# Tuning a minibinder against a CBS domain protein

The target, a CBS domain-containing protein from Rhodospirillales, offers a largely helical site where methionine, isoleucine, valine and leucine lie among charged residues. A binder must cover the nonpolar side chains without stranding the charges away from water.

Target sequence: MYVKDILKAKGSNVIAVDLLMTAQSVAKIFSNEKIGFAIVRDKSGKIVGTVTERDIVHNIAAKDAGSMSTPVKDFMTKKIVTCAPDDSLPRVMSLMTVRRTRHVLVMNGDEVAGVVSIGDAVKVRLEESMLDEASLRDYVSGMGYN

Starting binder, 63 residues: SSEELKKKIEQMREVKKFLIDNAENLTADEMLKKIDEMAEEGGALTKEEVEVFKSIIREVGEF

Backbone model:
Amino acid sequence: MYVKDILKAKGSNVIAVDLLMTAQSVAKIFSNEKIGFAIVRDKSGKIVGTVTERDIVHNIAAKDAGSMSTPVKDFMTKKIVTCAPDDSLPRVMSLMTVRRTRHVLVMNGDEVAGVVSIGDAVKVRLEESMLDEASLRDYVSGMGYN
Amino acid sequence: SSEELKKKIEQMREVKKFLIDNAENLTADEMLKKIDEMAEEGGALTKEEVEVFKSIIREVGEF
């Protein structure tokens, strides 16, 4: 399974936030969009970091007052872990382990192509295994049960 | 039997959904423990099938 195949199945959308948005504003976006990851862009549109739900939780845990008012630039992850659309899932899973990240940003040259999460990796591995629900339903149907 | 296969499909669906939904928020150890608990409660999965689920989590969850 390749990253481009994962993006074809899940979609390639990546939400971007501005580096001056507050933790509260980003948390609202995550809740409303039902996501846990966004890229962070500066005024020029340059990607300057990433932010996750875990980053927000760590910001709350580390701050006394005003933690929800903290701009994302002050708690975002600046070392961005990336892969390419032609990368294999095993390579991406290796990156997740070595870099201790639950998300890997997919870059096609300078363009953002999508994101692969640990949940996406688990889903694909489950689908590749003999434990796939759809395959079992097909097997049961093929046995001629009424 | 057909009834046994239906129970197995249902339990696989439940375990798969749990793993997908919670991978972002649980540690690998927590997910491995939950697989064992769900398998014990459901009773439809073989030890081999339980180990397939657990091996997948071990592949991705080293943190």

The design meets the target mainly through helices 1 and 3. Each variant is built on, and compared with, the baseline, the best design so far. All structures and effects on binding come from prediction, and none has been measured.

## p.Ile9Tyr and p.Asn25Arg

In binder helix 1, Ile9 rests against target Leu136 and Arg137, while Asn25 grazes target Glu53 and Arg102. The calculation favors the pair, which becomes the baseline. Tyr9 lies against target Asp132, Ser135 and Leu136, and Arg25 forms a salt bridge with target Glu53. The charge pairing plausibly helps, though either mutation could be responsible.

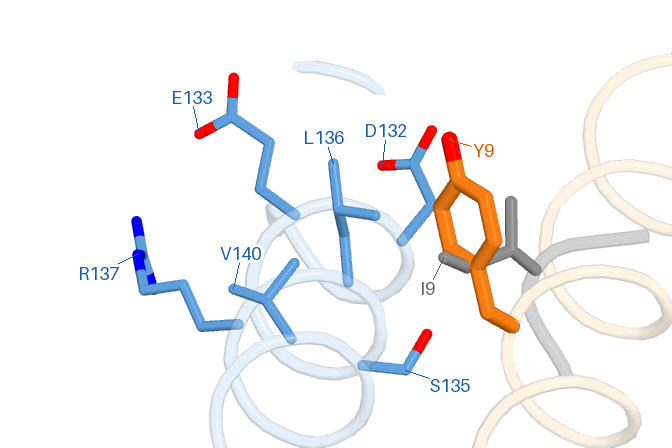
p.Ile9Tyr near target Asp132, Ser135, Leu136 and Arg137, with the old side chain gray, the new one orange and target residues blue. Dashes in these pictures mark polar contacts in a single prediction; only those that persist from model to model count as bonds in the text.

## p.Val60Arg

Binder Val60, in helix 3, nestles against target Met93, Ile118 and Val122. This mutation brings a large predicted loss. The pose shifts, and Arg60 keeps Ile118 and makes a backbone hydrogen bond to target Thr97, but approaches target Arg102. Lost nonpolar packing and charge repulsion probably outweigh the new bond.

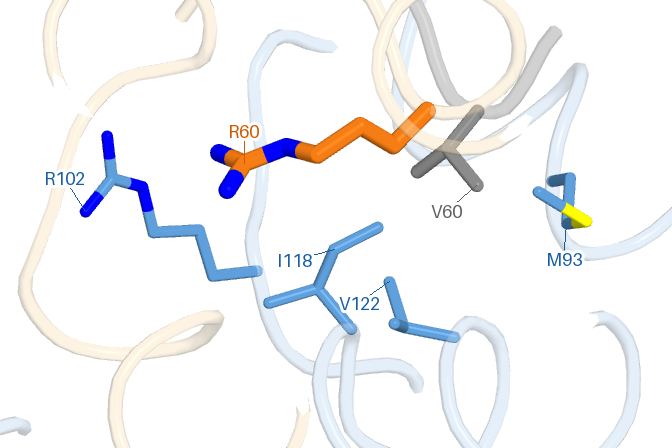
p.Val60Arg with target Met93, Arg102, Ile118 and Val122.

## p.Lys8His, p.Glu24Ala, p.Leu26Lys and p.Val52Phe

Binder Lys8 brushes target Ser135, and Val52 touches target Leu131. Glu24 hydrogen-bonds to target His103 and Ser117, and both its backbone and that of Leu26 bond to target Arg102. The combination is strongly disfavored. No reliable binding arrangement emerges; removing the Glu24 carboxylate is one possible cause.

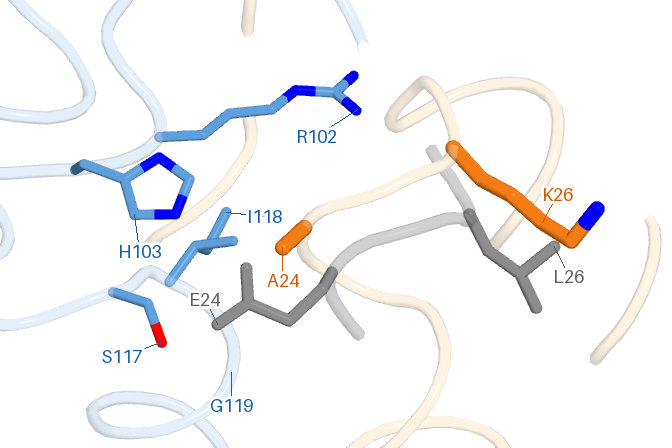
p.Glu24Ala and p.Leu26Lys with target Arg102, His103 and Ser117.

## p.Ile20Thr, p.Ala23Trp, p.Ile56Leu and p.Phe63Leu

Binder Ile20 contacts target Lys123 and Leu126, Ala23 meets target Arg102 and Val122, Ile56 covers target Arg125 and Leu126, and Phe63 leans on target Arg102 and Ile118. Affinity is expected to fall sharply. The binder cannot be placed with confidence. Tryptophan may be too bulky at position 23, but its effect is not isolated.

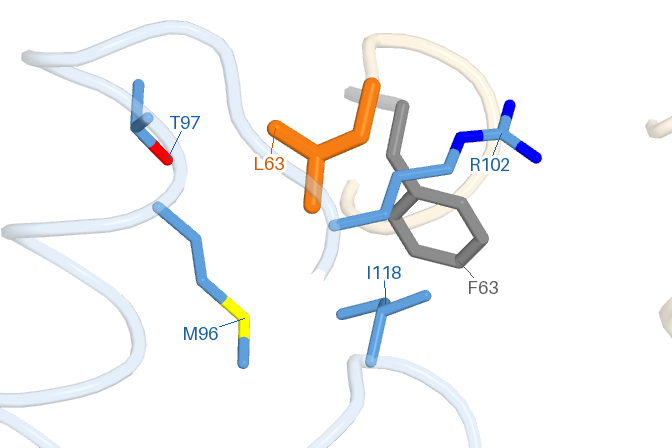
p.Phe63Leu with target Met96, Thr97, Arg102 and Ile118.

## p.Lys16Met, p.Val52Arg, p.Ile56Val and p.Glu62Asn

Binder Lys16 lies along target Leu126 and Glu127 and pairs with target Asp132. Val52 touches target Leu131, Ile56 covers target Arg125 and Leu126, and Glu62 skims target Thr97. Together the mutations yield a predicted gain and a new baseline.

Met16 gives up the salt bridge but retains Leu126 and Glu127, Arg52 reaches target Met130, Val56 keeps its partners, and Asn62 has no lasting contact. Methionine may suit the leucine surface better than lysine does, although the credit belongs to the whole set.

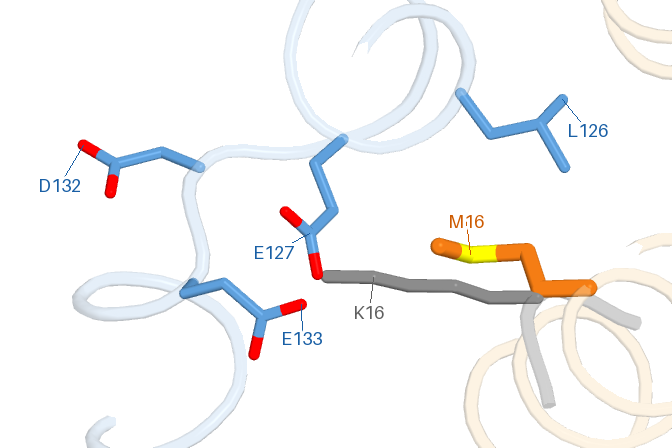
p.Lys16Met with target Leu126, Glu127 and Asp132.

## p.Ala23Met

Binder Ala23, in helix 1, sits against target Ile118 and Val122. The calculation strongly disfavors methionine here. Met23 adds contact with target Gly119 and a backbone bond to target Arg102, but neighboring Glu24 loses its own bond to Arg102 and its contact with Ile118. The space seems to suit a small residue, consistent with the tryptophan variant.

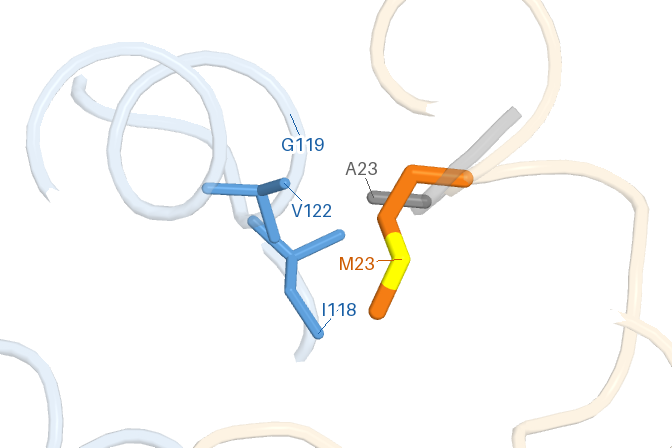
p.Ala23Met with target Ile118, Gly119 and Val122.

## p.Leu5Met

Near the start of helix 1, binder Leu5 touches target Tyr139. Predicted affinity is essentially unchanged, and the baseline stands. Met5 finds no stable partner, suggesting that this peripheral contact contributes little.

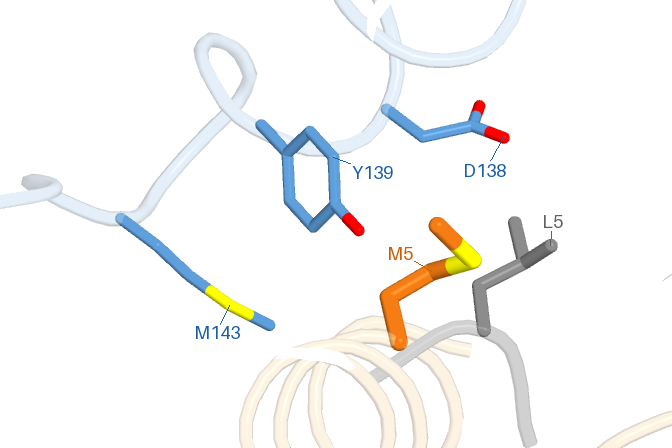
p.Leu5Met near target Asp138, Tyr139 and Met143.

## p.Lys6Ser, p.Leu19Ile, p.Leu26Ala and p.Val60Leu

Binder Lys6 has no regular partner, Leu19 meets target Leu126, and the Leu26 backbone bonds to target Arg102. Val60 now touches target Met93, Ile118, Ala121, Val122 and Arg125. A large predicted loss follows.

Ser6 remains free and Ile19 adds Val122, but Ala26 loses the hydrogen bond and Leu60 loses Ala121 and Arg125. Either loss could matter; leucine may fit this patch less closely than valine, which branches nearer the backbone.

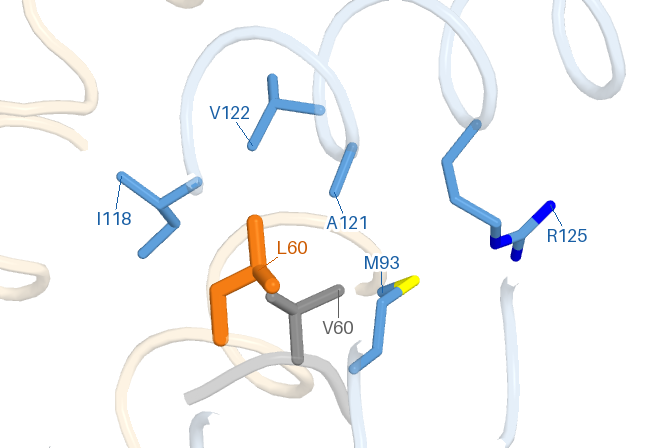
p.Val60Leu with target Met93, Ile118, Ala121, Val122 and Arg125.

## p.Arg25Glu and p.Ile57Leu

Binder Arg25 pairs with target Glu53, and Ile57, in helix 3, rests on target Val122. These mutations are expected to reduce affinity. Glu25 only grazes target Arg54 and Arg102, while Leu57 scarcely reaches Val122. The broken salt bridge and looser packing are both reasonable explanations.

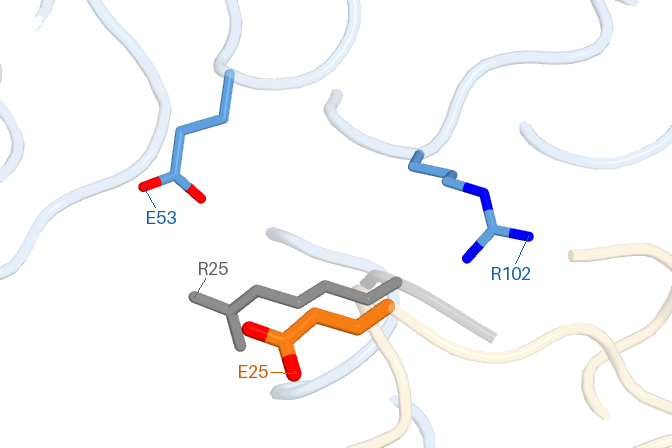
p.Arg25Glu with target Glu53 and Arg102.

## p.Leu5Asp

Binder Leu5, still against target Tyr139, is exchanged for an acid. The calculation is indifferent, so leucine stays. Like methionine, aspartate holds no contact, again implying that the position matters little.

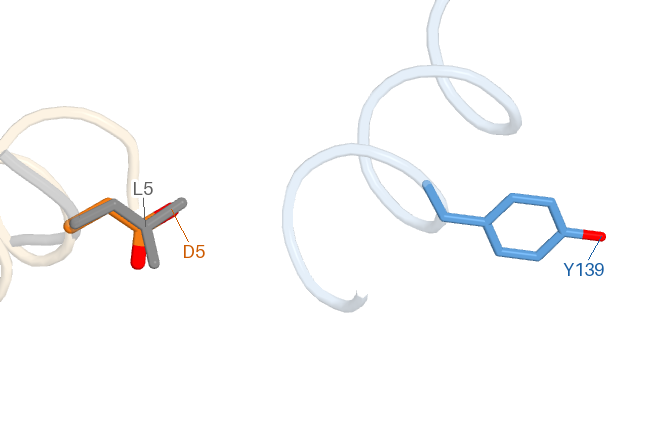
p.Leu5Asp near target Tyr139.

## p.Gly61Met

Binder Gly61, in the loop after helix 3, has no consistent target contact. Methionine is expected to enhance affinity and joins the baseline. Met61 packs against target Ile118, probably extending the nonpolar cover where glycine offers no side chain. Binder Glu24 meanwhile trades packing on Ile118 for target His103.

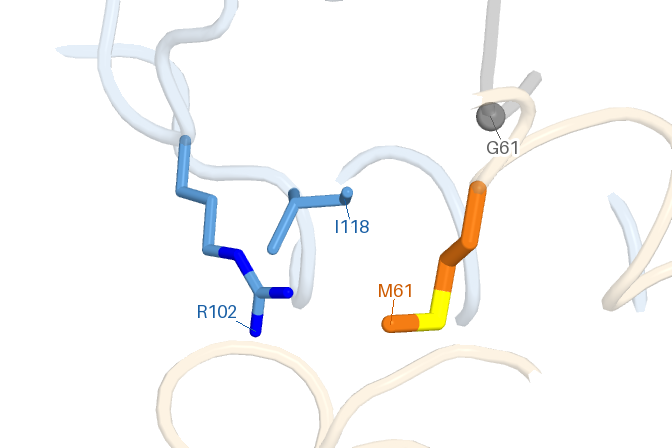
p.Gly61Met with target Arg102 and Ile118.

## p.Leu19Tyr, p.Ile20Leu, p.Ile57Pro and p.Phe63Gln

Binder Leu19, Ile20 and Ile57 touch target Leu126, Lys123 and Val122, respectively, while Phe63 spans target Met96, Thr97, Arg102 and Ile118. The predicted loss is severe. No trustworthy complex is obtained. Proline may disrupt helix 3 and glutamine removes an aromatic surface, but the causes cannot be separated.

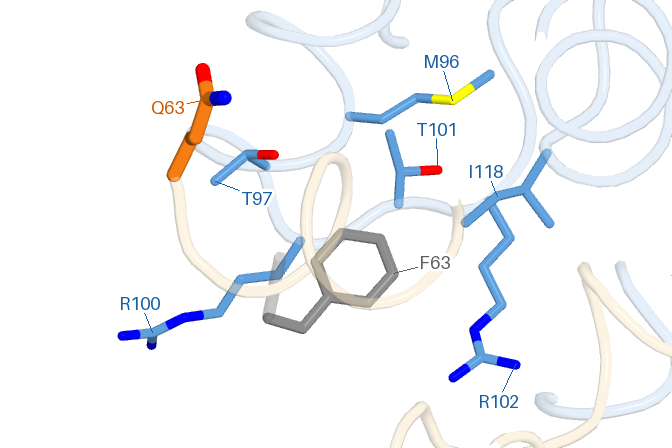
p.Phe63Gln, overlaid on the baseline pose, with target Met96, Thr97, Arg102 and Ile118.

## p.Ile20Leu, p.Glu24Phe, p.Arg25Asn and p.Val60Leu

Binder Ile20 contacts target Lys123, Glu24 bonds to target Arg102 and His103, Arg25 pairs with target Glu53, and Val60 occupies the patch around target Ile118. This set is heavily disfavored by the calculation. Its placement is too uncertain to read contacts from, though removing polar side-chain partners for both His103 and Glu53 may contribute.

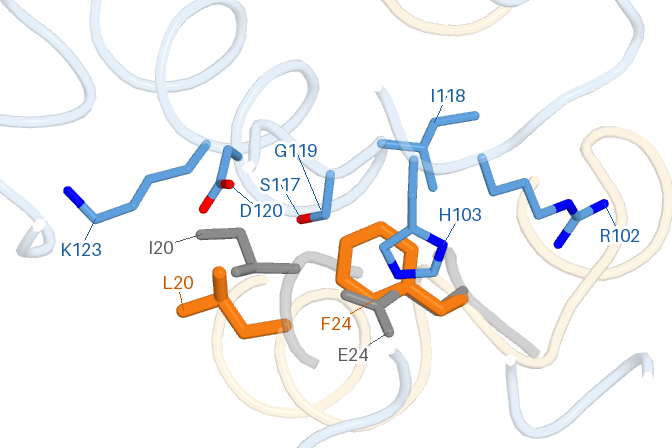
p.Glu24Phe and p.Ile20Leu, overlaid on the baseline pose, with target Arg102, His103 and Lys123.

## p.Met16Glu, p.Glu49Ser, p.Val60Ile and p.Phe63Leu

Binder Met16 touches target Leu126, Glu49 brushes target Met130, and Val60 and Phe63 cover adjoining surfaces around target Ile118. The result is a predicted loss. Glu16 and Ile60 retain their contacts and Ser49 hydrogen-bonds to target Glu133, but Leu63 disengages. Losing the ring is a plausible cause, as is placing a charge against Leu126.

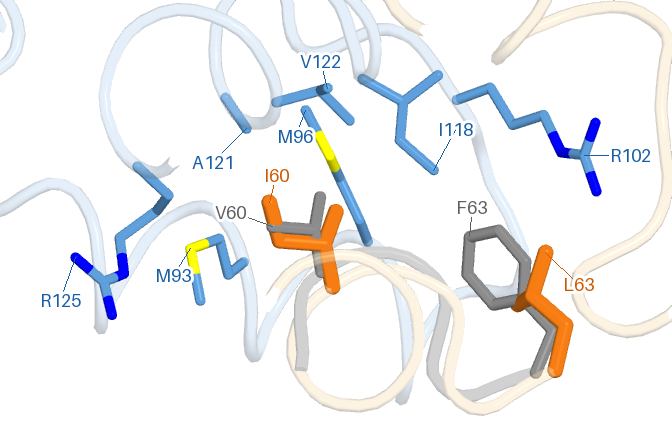
p.Val60Ile and p.Phe63Leu with target Met93, Met96, Arg102, Ile118 and Val122.

## p.Glu49Asp

Binder Glu49, in helix 3, hardly reaches target Met130. Shortening it makes no appreciable computed difference, and glutamate is kept. Asp49 is equally marginal and preserves the charge, which probably explains the tie.

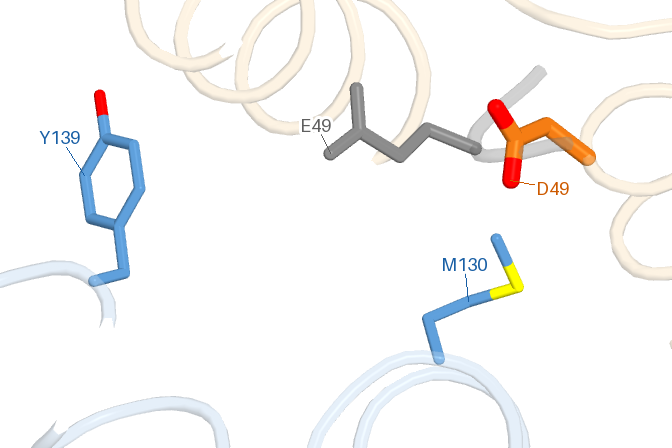
p.Glu49Asp near target Met130 and Tyr139.

## p.Lys8Phe

Binder Lys8, in helix 1, has no persistent partner. Expected affinity stays about level, leaving the baseline in place. Phe8 packs against target Ala134 and Arg137, and binder Tyr9 gains a hydrogen bond to target Asp138. The contacts do not explain why no gain follows.

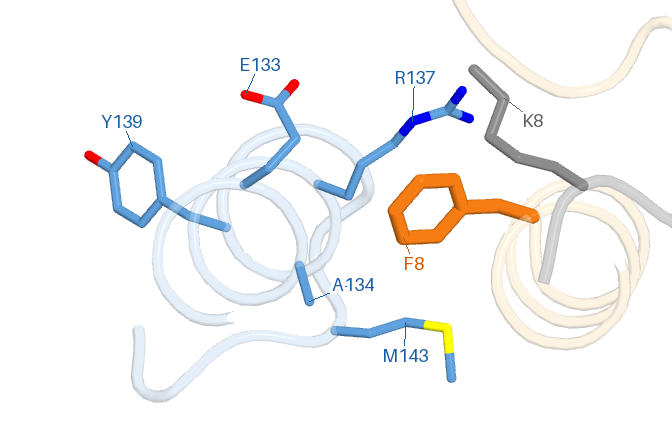
p.Lys8Phe near target Ala134, Arg137 and Tyr139.

## What this target asks of a binder

The best design carries p.Ile9Tyr, p.Lys16Met, p.Asn25Arg, p.Val52Arg, p.Ile56Val, p.Gly61Met and p.Glu62Asn. It shows a large predicted gain over the start, with a confidently modelled interface.

Final binder: SSEELKKKYEQMREVMKFLIDNAERLTADEMLKKIDEMAEEGGALTKEEVERFKSVIREVMNF

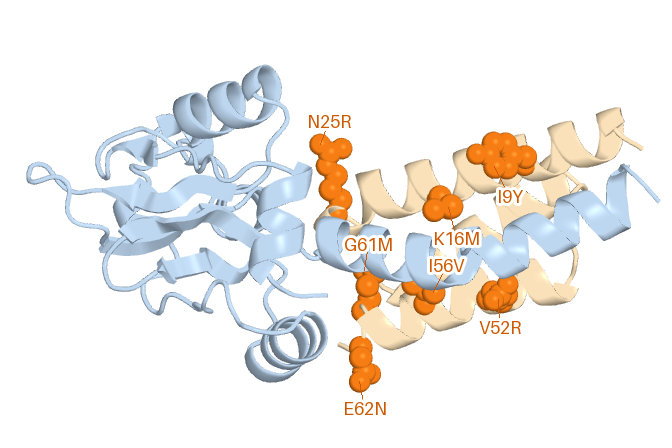
The final complex, with the target pale blue, the binder pale orange and side chains that differ from the start as orange spheres.

The predictions favor nonpolar cover around target Met93, Ile118 and Val122: compact Val60, Ile57, Met61 and an aromatic Phe63, with a small Ala23 from helix 1. Binder Met16, Leu19, Phe53 and Val56 extend that cover over target Leu126.

At the polar rim, the favored design pairs binder Arg25 with target Glu53, Glu24 with target His103, and Glu59 with target Arg125, while the backbone at positions 23, 24 and 26 bonds to target Arg102. Many of these preferences rest on combined mutations or untested contacts. Binder positions 5, 8 and 49 appear tolerant.

The clearest things to avoid are bulk at position 23 and arginine at position 60. Less certainly, the predictions argue against losing Glu24, the positive charge at 25 or the ring at 63.